Q: The target is the Peptidase S7 domain of the Banzi virus genome polyprotein.

Target sequence: SGVLWDVPLAPKVEACEHLEDGVFRIIQKGLFGSSQVGIGVAKDGVFHTMWHVTRGAFLMHSGKQLTPTWGSVRKDLVCYGGTWKLDGAWNGVDEVQLIAVPPGKPATNVQTKPGTFVLPTGDEAGAVLLDFPSGTSGSPIIDRHGNILGLYGNGIVLENGAYASAISQAQPGSVAEVET

Starting minibinder sequence: GKKKEEEKEDDKNTIVIELSSPEQVVNFIQLMEIFDSPLDEETRRKFVRKAKEAGDDKEKLKEVLEEFLEEIKDNDELYKERKEFIEEMIEALN

Predicted structure:
């Protein structure tokens, strides 16, 4: 579920075609300088990140515009330049790696075994108990084969004080729907 | 030709949100208005037109955003993060 957007704005097709697969820092430039507000992942010409990182804002890469094309506030996800392309899913048993890209520091790979928690819907979901600065949101969580299982950054503080982030994922080809 | 230090490589894998860009203001209002605004279409197009007419004039862009924020101020939690972004744009235009 999420919010539907029309893809409107002007010729950005070339920007999508030229966005190489990889992990990107998202830098917000304001009056008093810049700060890293999150991380995103480009795959197959589509840029993926957390909703709370960009809030649907228009993005720039190398002078080219990226327009949001799907998003979900409830899933805390958004993508730019097409439909959602990340298709991995945690298998419930294996360790995973967070490719953490914290502000001001190089990327670091952290291997961990996800925990399981019950969503408000009653479904079970995997979470990683890893705590990084807020600008790390959107960093990819991968399996041993390199499949992107989801994005880091939508989490809660547990009763024992530990931070648990969901492995946030959508279905490939998702079209966001507005929920009331 | 930017074959220098690590900053050039960081720029290659960097995506930017420019808070005070006139294009950001126009596009954000236009995108937000199309599907989720309580405003009628005439009013939505008015704000887009006002933002385009402001051009690079930071004071006019700020005024458009302030007026727009007032128009949507009573919307629910669905717009909270987007209202916060508008406030950040306003501050960046100071």
């Amino acid at each position: 579920s999420g919010v539907l957007w029309d893809v409107p704005l002007a010729p950005k097709v070339e920007a999508c075609e030229h966005l190489e697969d990889g992990v990107f820092r998202i830098i917000q430039k304001g009056l008093f300088g810049s700060s890293q507000v999150g991380i995103g992942v480009a795959k197959d010409g589509v840029f993926h990140t957390m909703w709370h990182v960009t809030r649907g804002a228009f993005l720039m890469h190398s002078g080219k515009q990226l327009t949001p094309t799907w998003g979900s506030v409830r899933k805390d996800l958004v993508c730019y330049g097409g439909t959602w392309k990340l298709d991995g899913a945690w298998n419930g048993v294996d360790e995973v790696q967070l490719i953490a890209v914290p502000p001001g520091k190089p990327a670091t790979n952290v291997q961990t075994k996800p925990g399981t928690f019950v969503l408000p819907t009653g479904d079970e979901a995997g979470a990683v108990l890893l705590d990084f600065p807020s600008g790390t949101s959107g960093s990819p969580i991968i399996d041993r084969h390199g499949n992107i299982l989801g994005l880091y950054g939508n989490g809660i503080v547990l009763e024992n004080g530990a931070y648990a982030s969901a492995i946030s994922q959508a279905q490939p080809g998702s079209v966001a729907e507005v929920e009331t | 030709g930017k074959k220098k230090e690590e900053e050039k490589e960081d720029d290659k894998n960097t995506i930017v949100i420019e808070l005070s860009s006139p294009e950001q203001v126009v596009n954000f209002i236009q995108l937000m208005e199309i599907f989720d605004s309580p405003l009628d279409e005439e009013t939505r197009r008015k704000f887009v037109r006002k933002a385009k007419e402001a051009g690079d004039d930071k004071e006019k862009l700020k005024e458009v955003l302030e007026e727009f924020l007032e128009e949507i101020k009573d919307n629910d939690e669905l717009y909270k993060e987007r209202k916060e972004f508008i406030e950040e744009m306003i501050e960046a235009l100071n």

A: Every effect described here comes from modelling the interface, so structures and outcomes alike are computed, not measured.

Q: The binder's L78, in helix 5, has no steady contact with the target. What does L78M do to binding?

A: Predicted binding is about the same, so the starting design stays. The methionine reaches the target's W5, but contacts with target P68 and A57 are lost elsewhere, which may offset the gain.

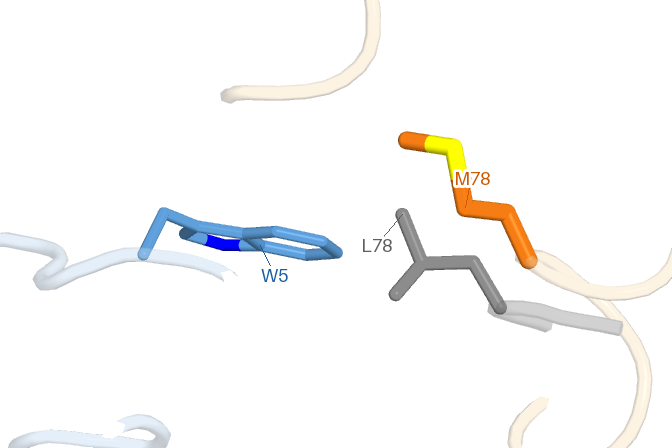
L78M, with the old binder laid onto the new pose, the old side chain in gray, the new one in orange and target W5 in blue. In every panel, a dashed line is a polar contact in that particular model; the text follows the consensus of the predictions, so the two can differ.

Q: In helix 1, the binder's N13 hydrogen-bonds to the backbone of target V23 and R25 and rests against F24. Would N13E bind less well than the best design so far?

A: No, it is predicted to bind about as well, and it is not carried forward. Glutamate retains only the backbone bond to target R25, which suggests that the asparagine side chain contributes little.

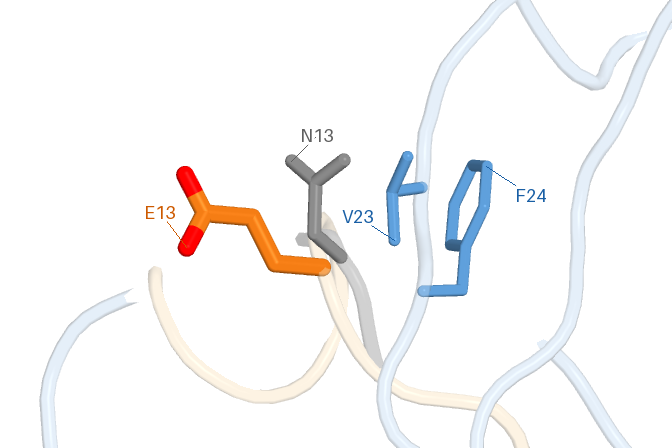
N13E with target V23 and F24.

Q: The binder's E81, in helix 5, hydrogen-bonds to target W51 and lies against H52 and R55. Would you keep E81Y or drop it?

A: Drop it, as predicted binding suffers. Tyrosine only grazes the target's R55 and gives up the other contacts. The bulky, neutral ring probably fits less well than an acid beside that arginine.

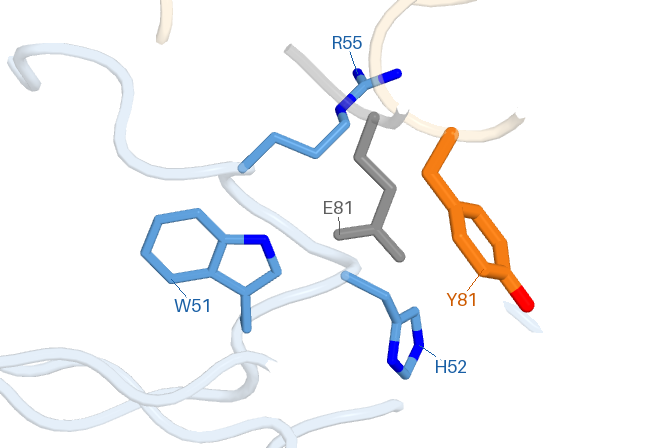
E81Y with target W51, H52 and R55.

Q: R45, in the binder's helix 3, makes no lasting target contact. What is the consequence of R45E?

A: Binding is predicted to strengthen, and this becomes the best design so far. Glutamate makes no lasting contact either, so the contacts don't explain the gain. An effect on the binder's overall charge or fold is possible.

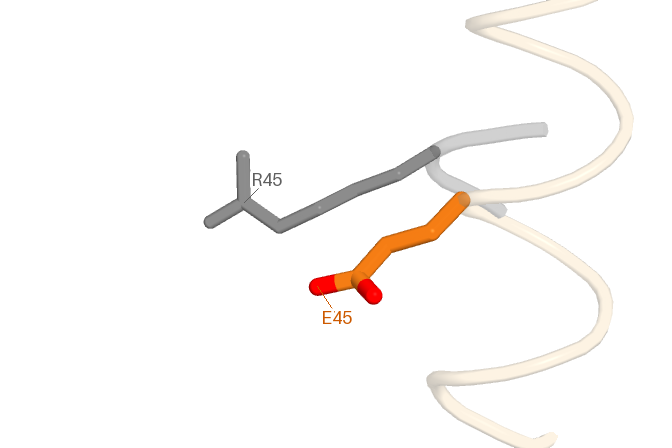
R45E, with no target residue close enough to be drawn.

Q: The binder's E77, in helix 5, also lacks a steady partner on the target. Would adding E77G weaken binding?

A: Yes, the prediction is weaker, so E77 stays. Glycine just brushes target V3, and the binder's helix 2 loses contacts with target A57 and F58. Glycine's flexibility may destabilize helix 5.

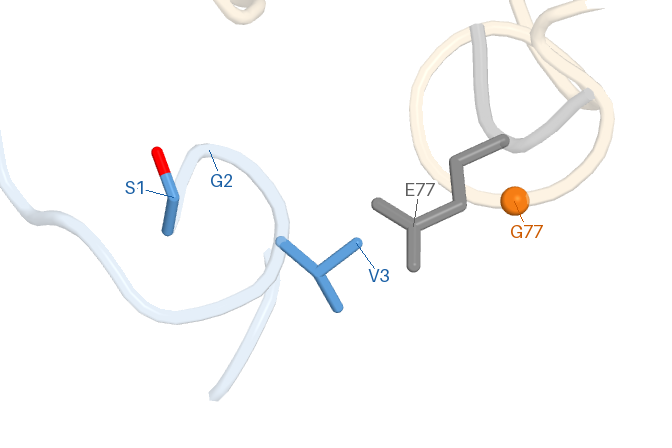
E77G with target S1, G2 and V3.

Q: And is E77L, at that same position, one to keep or drop?

A: Either would do, since predicted binding hardly shifts, and E77 remains. Leucine meets the target's W5, while binder E88 loses its hydrogen bond to target Q28. Leucine and glutamate both suit helices better than glycine does, so supporting the helix may be what matters here.

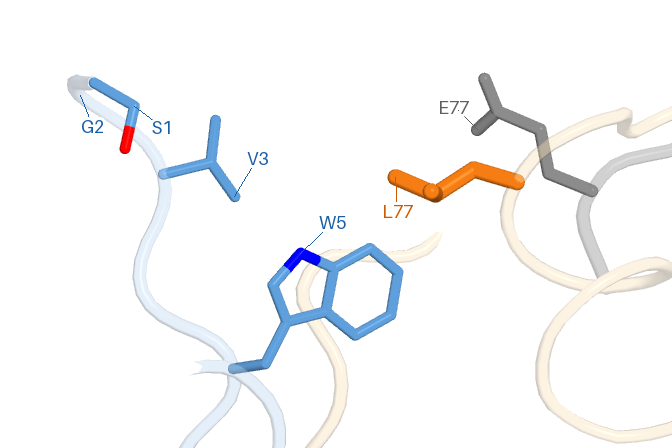
E77L with target S1, G2, V3 and W5.

Q: In strand 1, the binder's I17 pairs its backbone with target I27 and K29 and nestles among I26, Q28, T54 and L59. How does I17M affect binding?

A: Modelled binding weakens, and the mutation is dropped. Methionine keeps the backbone pairing but trades target I26 for A57, and the binder shifts position. Branched isoleucine probably suits both the strand and this pocket better than a long, flexible side chain.

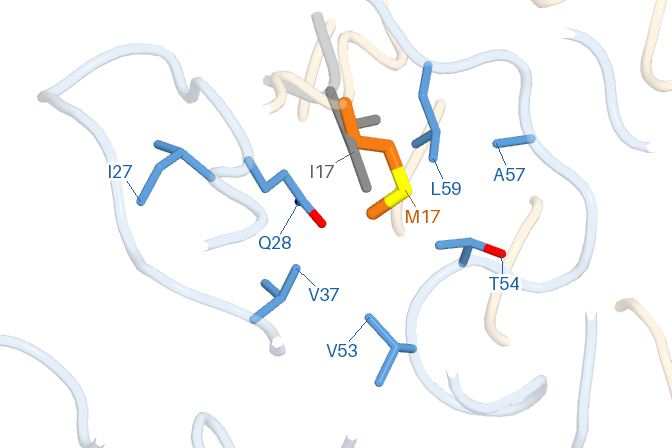
I17M with target residues including Q28, T54, A57 and L59.

Q: On the same binder strand, I15 sits against target F24, F47, L59 and H61, with backbone bonds to R25 and I27. Would I15E bind less well?

A: Yes, far less well by the prediction, so I15 stays. The binder can't be placed reliably, leaving no new contacts to describe. The likely cause is the cost of burying a charge in a largely hydrophobic pocket.

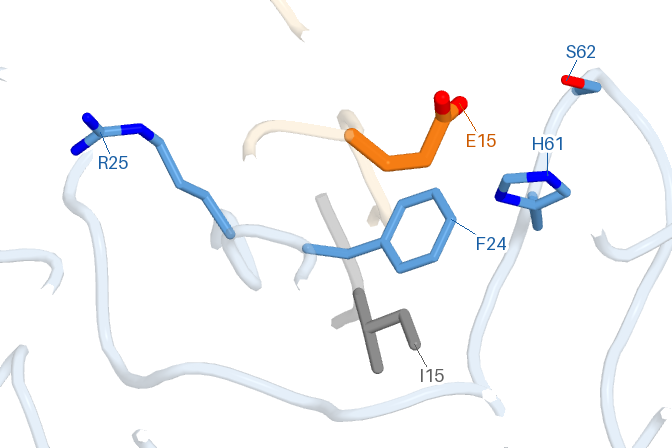
I15E with target F24, R25, H61 and S62, the old binder laid onto the new pose.

Q: The binder's A92, in helix 5, only skims the target's L31. Would you keep A92W?

A: No, predicted binding suffers badly. Tryptophan makes fuller contact with target L31, but the binder moves, separating its L19 from target Q28 and its E23 from target F58. The large ring may not fit without disturbing the rest of the interface.

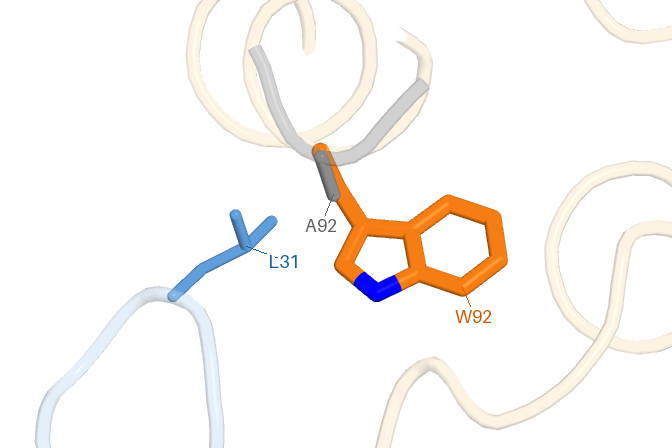
A92W with target L31, the old binder laid onto the new pose.

Q: L19, in the loop after the binder's strand, leans on target Q28. What follows from L19D?

A: Binding is expected to become much weaker, so L19 is retained. Aspartate finds no steady partner, the pose changes, and binder I17 loses its contacts with target Q28 and T54 and its backbone bond to K29. The nonpolar leucine seems to help hold the end of the strand in place.

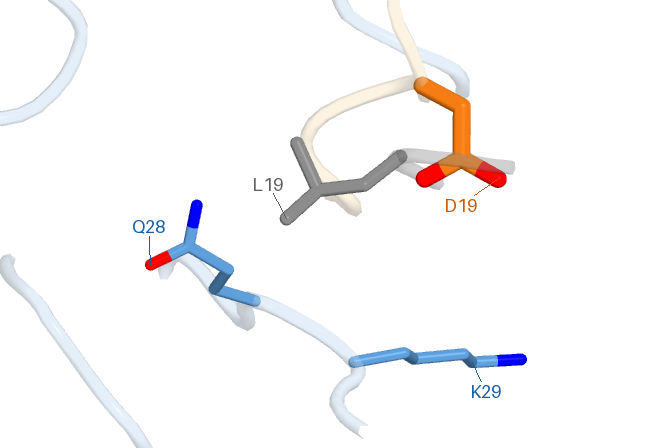
L19D with target Q28 and K29.

Q: Further along that binder loop, S21 scarcely reaches target F58. Would S21N bind less well than the best design so far?

A: No, it is predicted to bind better, and it is carried forward with R45E. Asparagine settles against the target's F58, probably because its longer side chain can reach the ring while remaining polar enough for a loop.

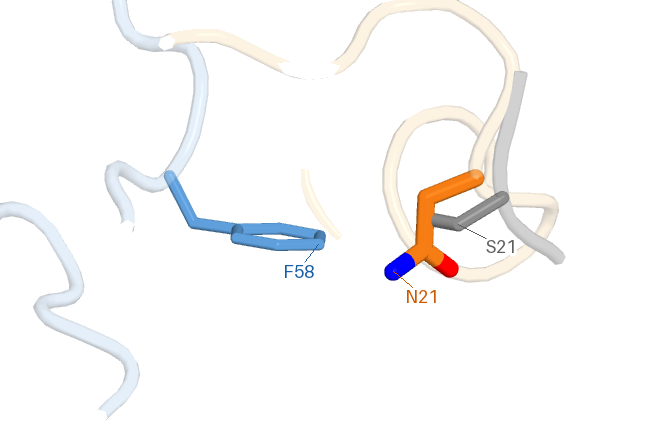
S21N with target F58.

Q: The binder's E18, in the same loop, makes only glancing contact with target K29. Keep E18D or drop it?

A: Keep it, though the predicted improvement is slight. Aspartate sits against the target's K29. The shorter side chain may hold the same negative charge more snugly beside the lysine.

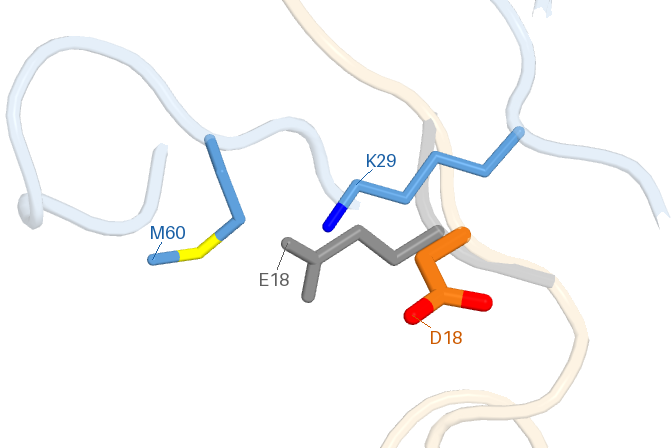
E18D with target K29 and M60.

Q: The binder's own L31, in helix 2, touches target G56 and P68. What effect does L31S have?

A: Computed binding becomes stronger, making E18D/S21N/L31S/R45E the best design so far. Serine still touches target P68, and the binder resettles so that its I34 meets target P68, T69 and W70. The smaller side chain plausibly lets helix 2 fit more closely, outweighing hydrogen bonds lost from binder E81 and R82.

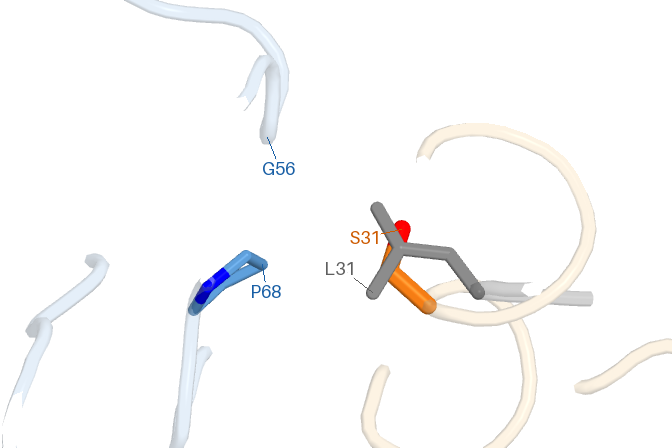
L31S with target G56 and P68.

Q: In the loop after that helix, binder D36 touches and hydrogen-bonds to target S72, and also bonds to the backbone of V73 and R74. Would D36E bind less well?

A: Yes, according to the prediction, so D36 stays. Glutamate keeps those bonds and adds packing against target V73 and R74 and a salt bridge to R74, so the local contacts don't explain the result. Elsewhere, binder D18 leaves target K29, and binder K3 and K4 approach the like-charged target K29 and R25, which may contribute.

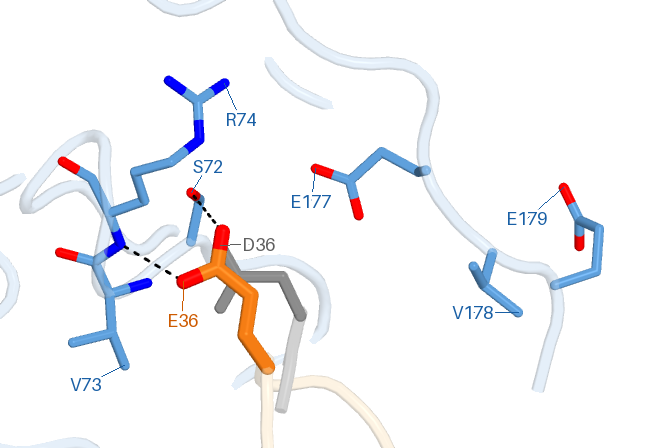
D36E with target residues including S72, V73 and R74.

Q: The binder's E88, in helix 5, has a hydrogen bond to target Q28 and a salt bridge with R55. Is E88D worth keeping?

A: No, modelled binding suffers. Aspartate holds the salt bridge but loses the bond to target Q28, probably because it is too short to reach both partners.

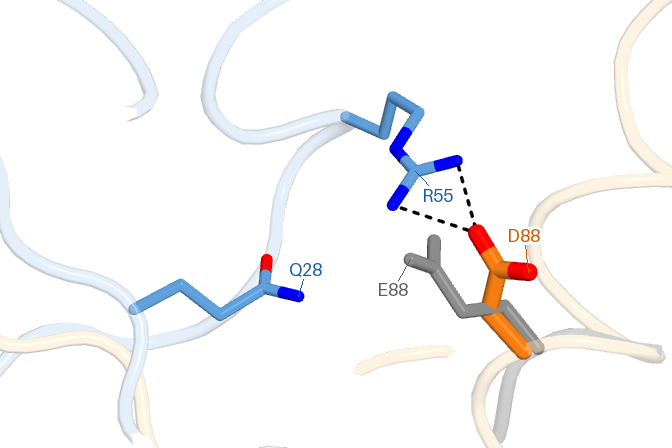
E88D with target Q28 and R55.

Q: On the same helix, binder F85 lies against target R55. What does F85H do to binding?

A: Predicted binding is essentially unchanged, and F85 stays. Histidine also lies against the target's R55, although binder E88 loses its salt bridge there. Either flat ring appears able to cover the arginine.

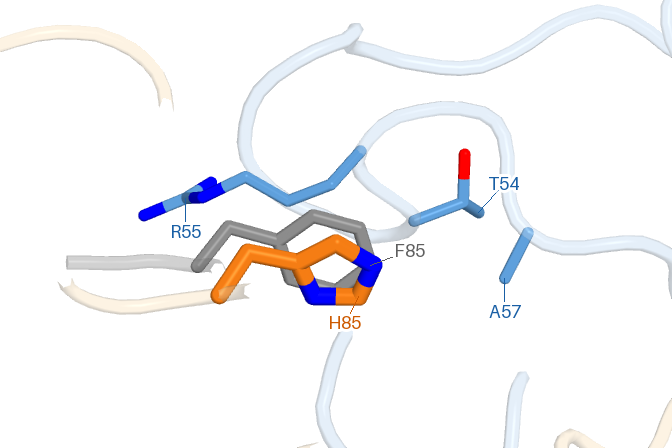
F85H with target T54, R55 and A57.

Q: Which design comes out best overall?

A: It is E18D/S21N/L31S/R45E, which is predicted to bind far better than the start and has a confidently modelled interface.

Final sequence: GKKKEEEKEDDKNTIVIDLSNPEQVVNFIQSMEIFDSPLDEETREKFVRKAKEAGDDKEKLKEVLEEFLEEIKDNDELYKERKEFIEEMIEALN

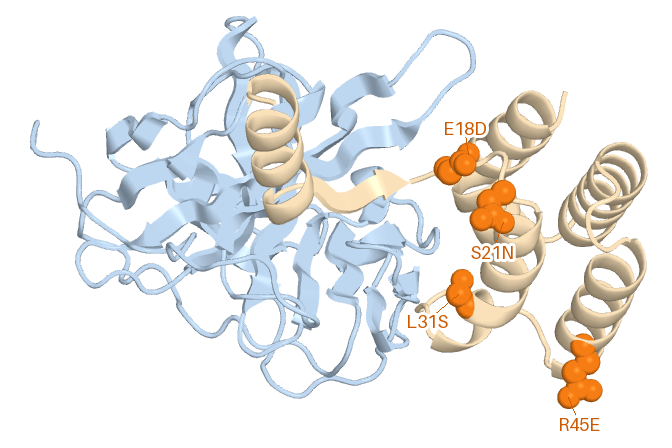
The whole final complex, with the target in pale blue, the binder in pale orange and the side chains that differ from the start as orange spheres.

Q: So what does this target want from a binder?

A: The predictions favor a binder strand whose backbone pairs with target R25, I27 and K29 on one side and M60 on the other. Isoleucines at binder positions 15 and 17 fill the largely hydrophobic surface there, with leucine at 19 beside them. Nearby, asparagine is preferred at 21, against target F58, and aspartate has a slight edge at 18, against target K29.

In the binder's helix 2, a small serine at 31 is favored over leucine. In that pose, binder I34 covers target P68 to W70, binder F35 sits among target W51, V73 and V78, and binder D36 hydrogen-bonds along target S72 to R74. Positions 34 and 35 are not varied, so their importance is inferred from contacts alone. In helix 5, the predictions favor glutamate at 81 and 88 and accept either phenylalanine or histidine at 85.

The largest predicted losses come from an acid at binder position 15 or 19 and from tryptophan at 92. Methionine at 17, glycine at 77 and tyrosine at 81 are also disfavored. Side-chain length matters even when charge is conserved, as the predictions favor the shorter acid at 36 and the longer one at 88.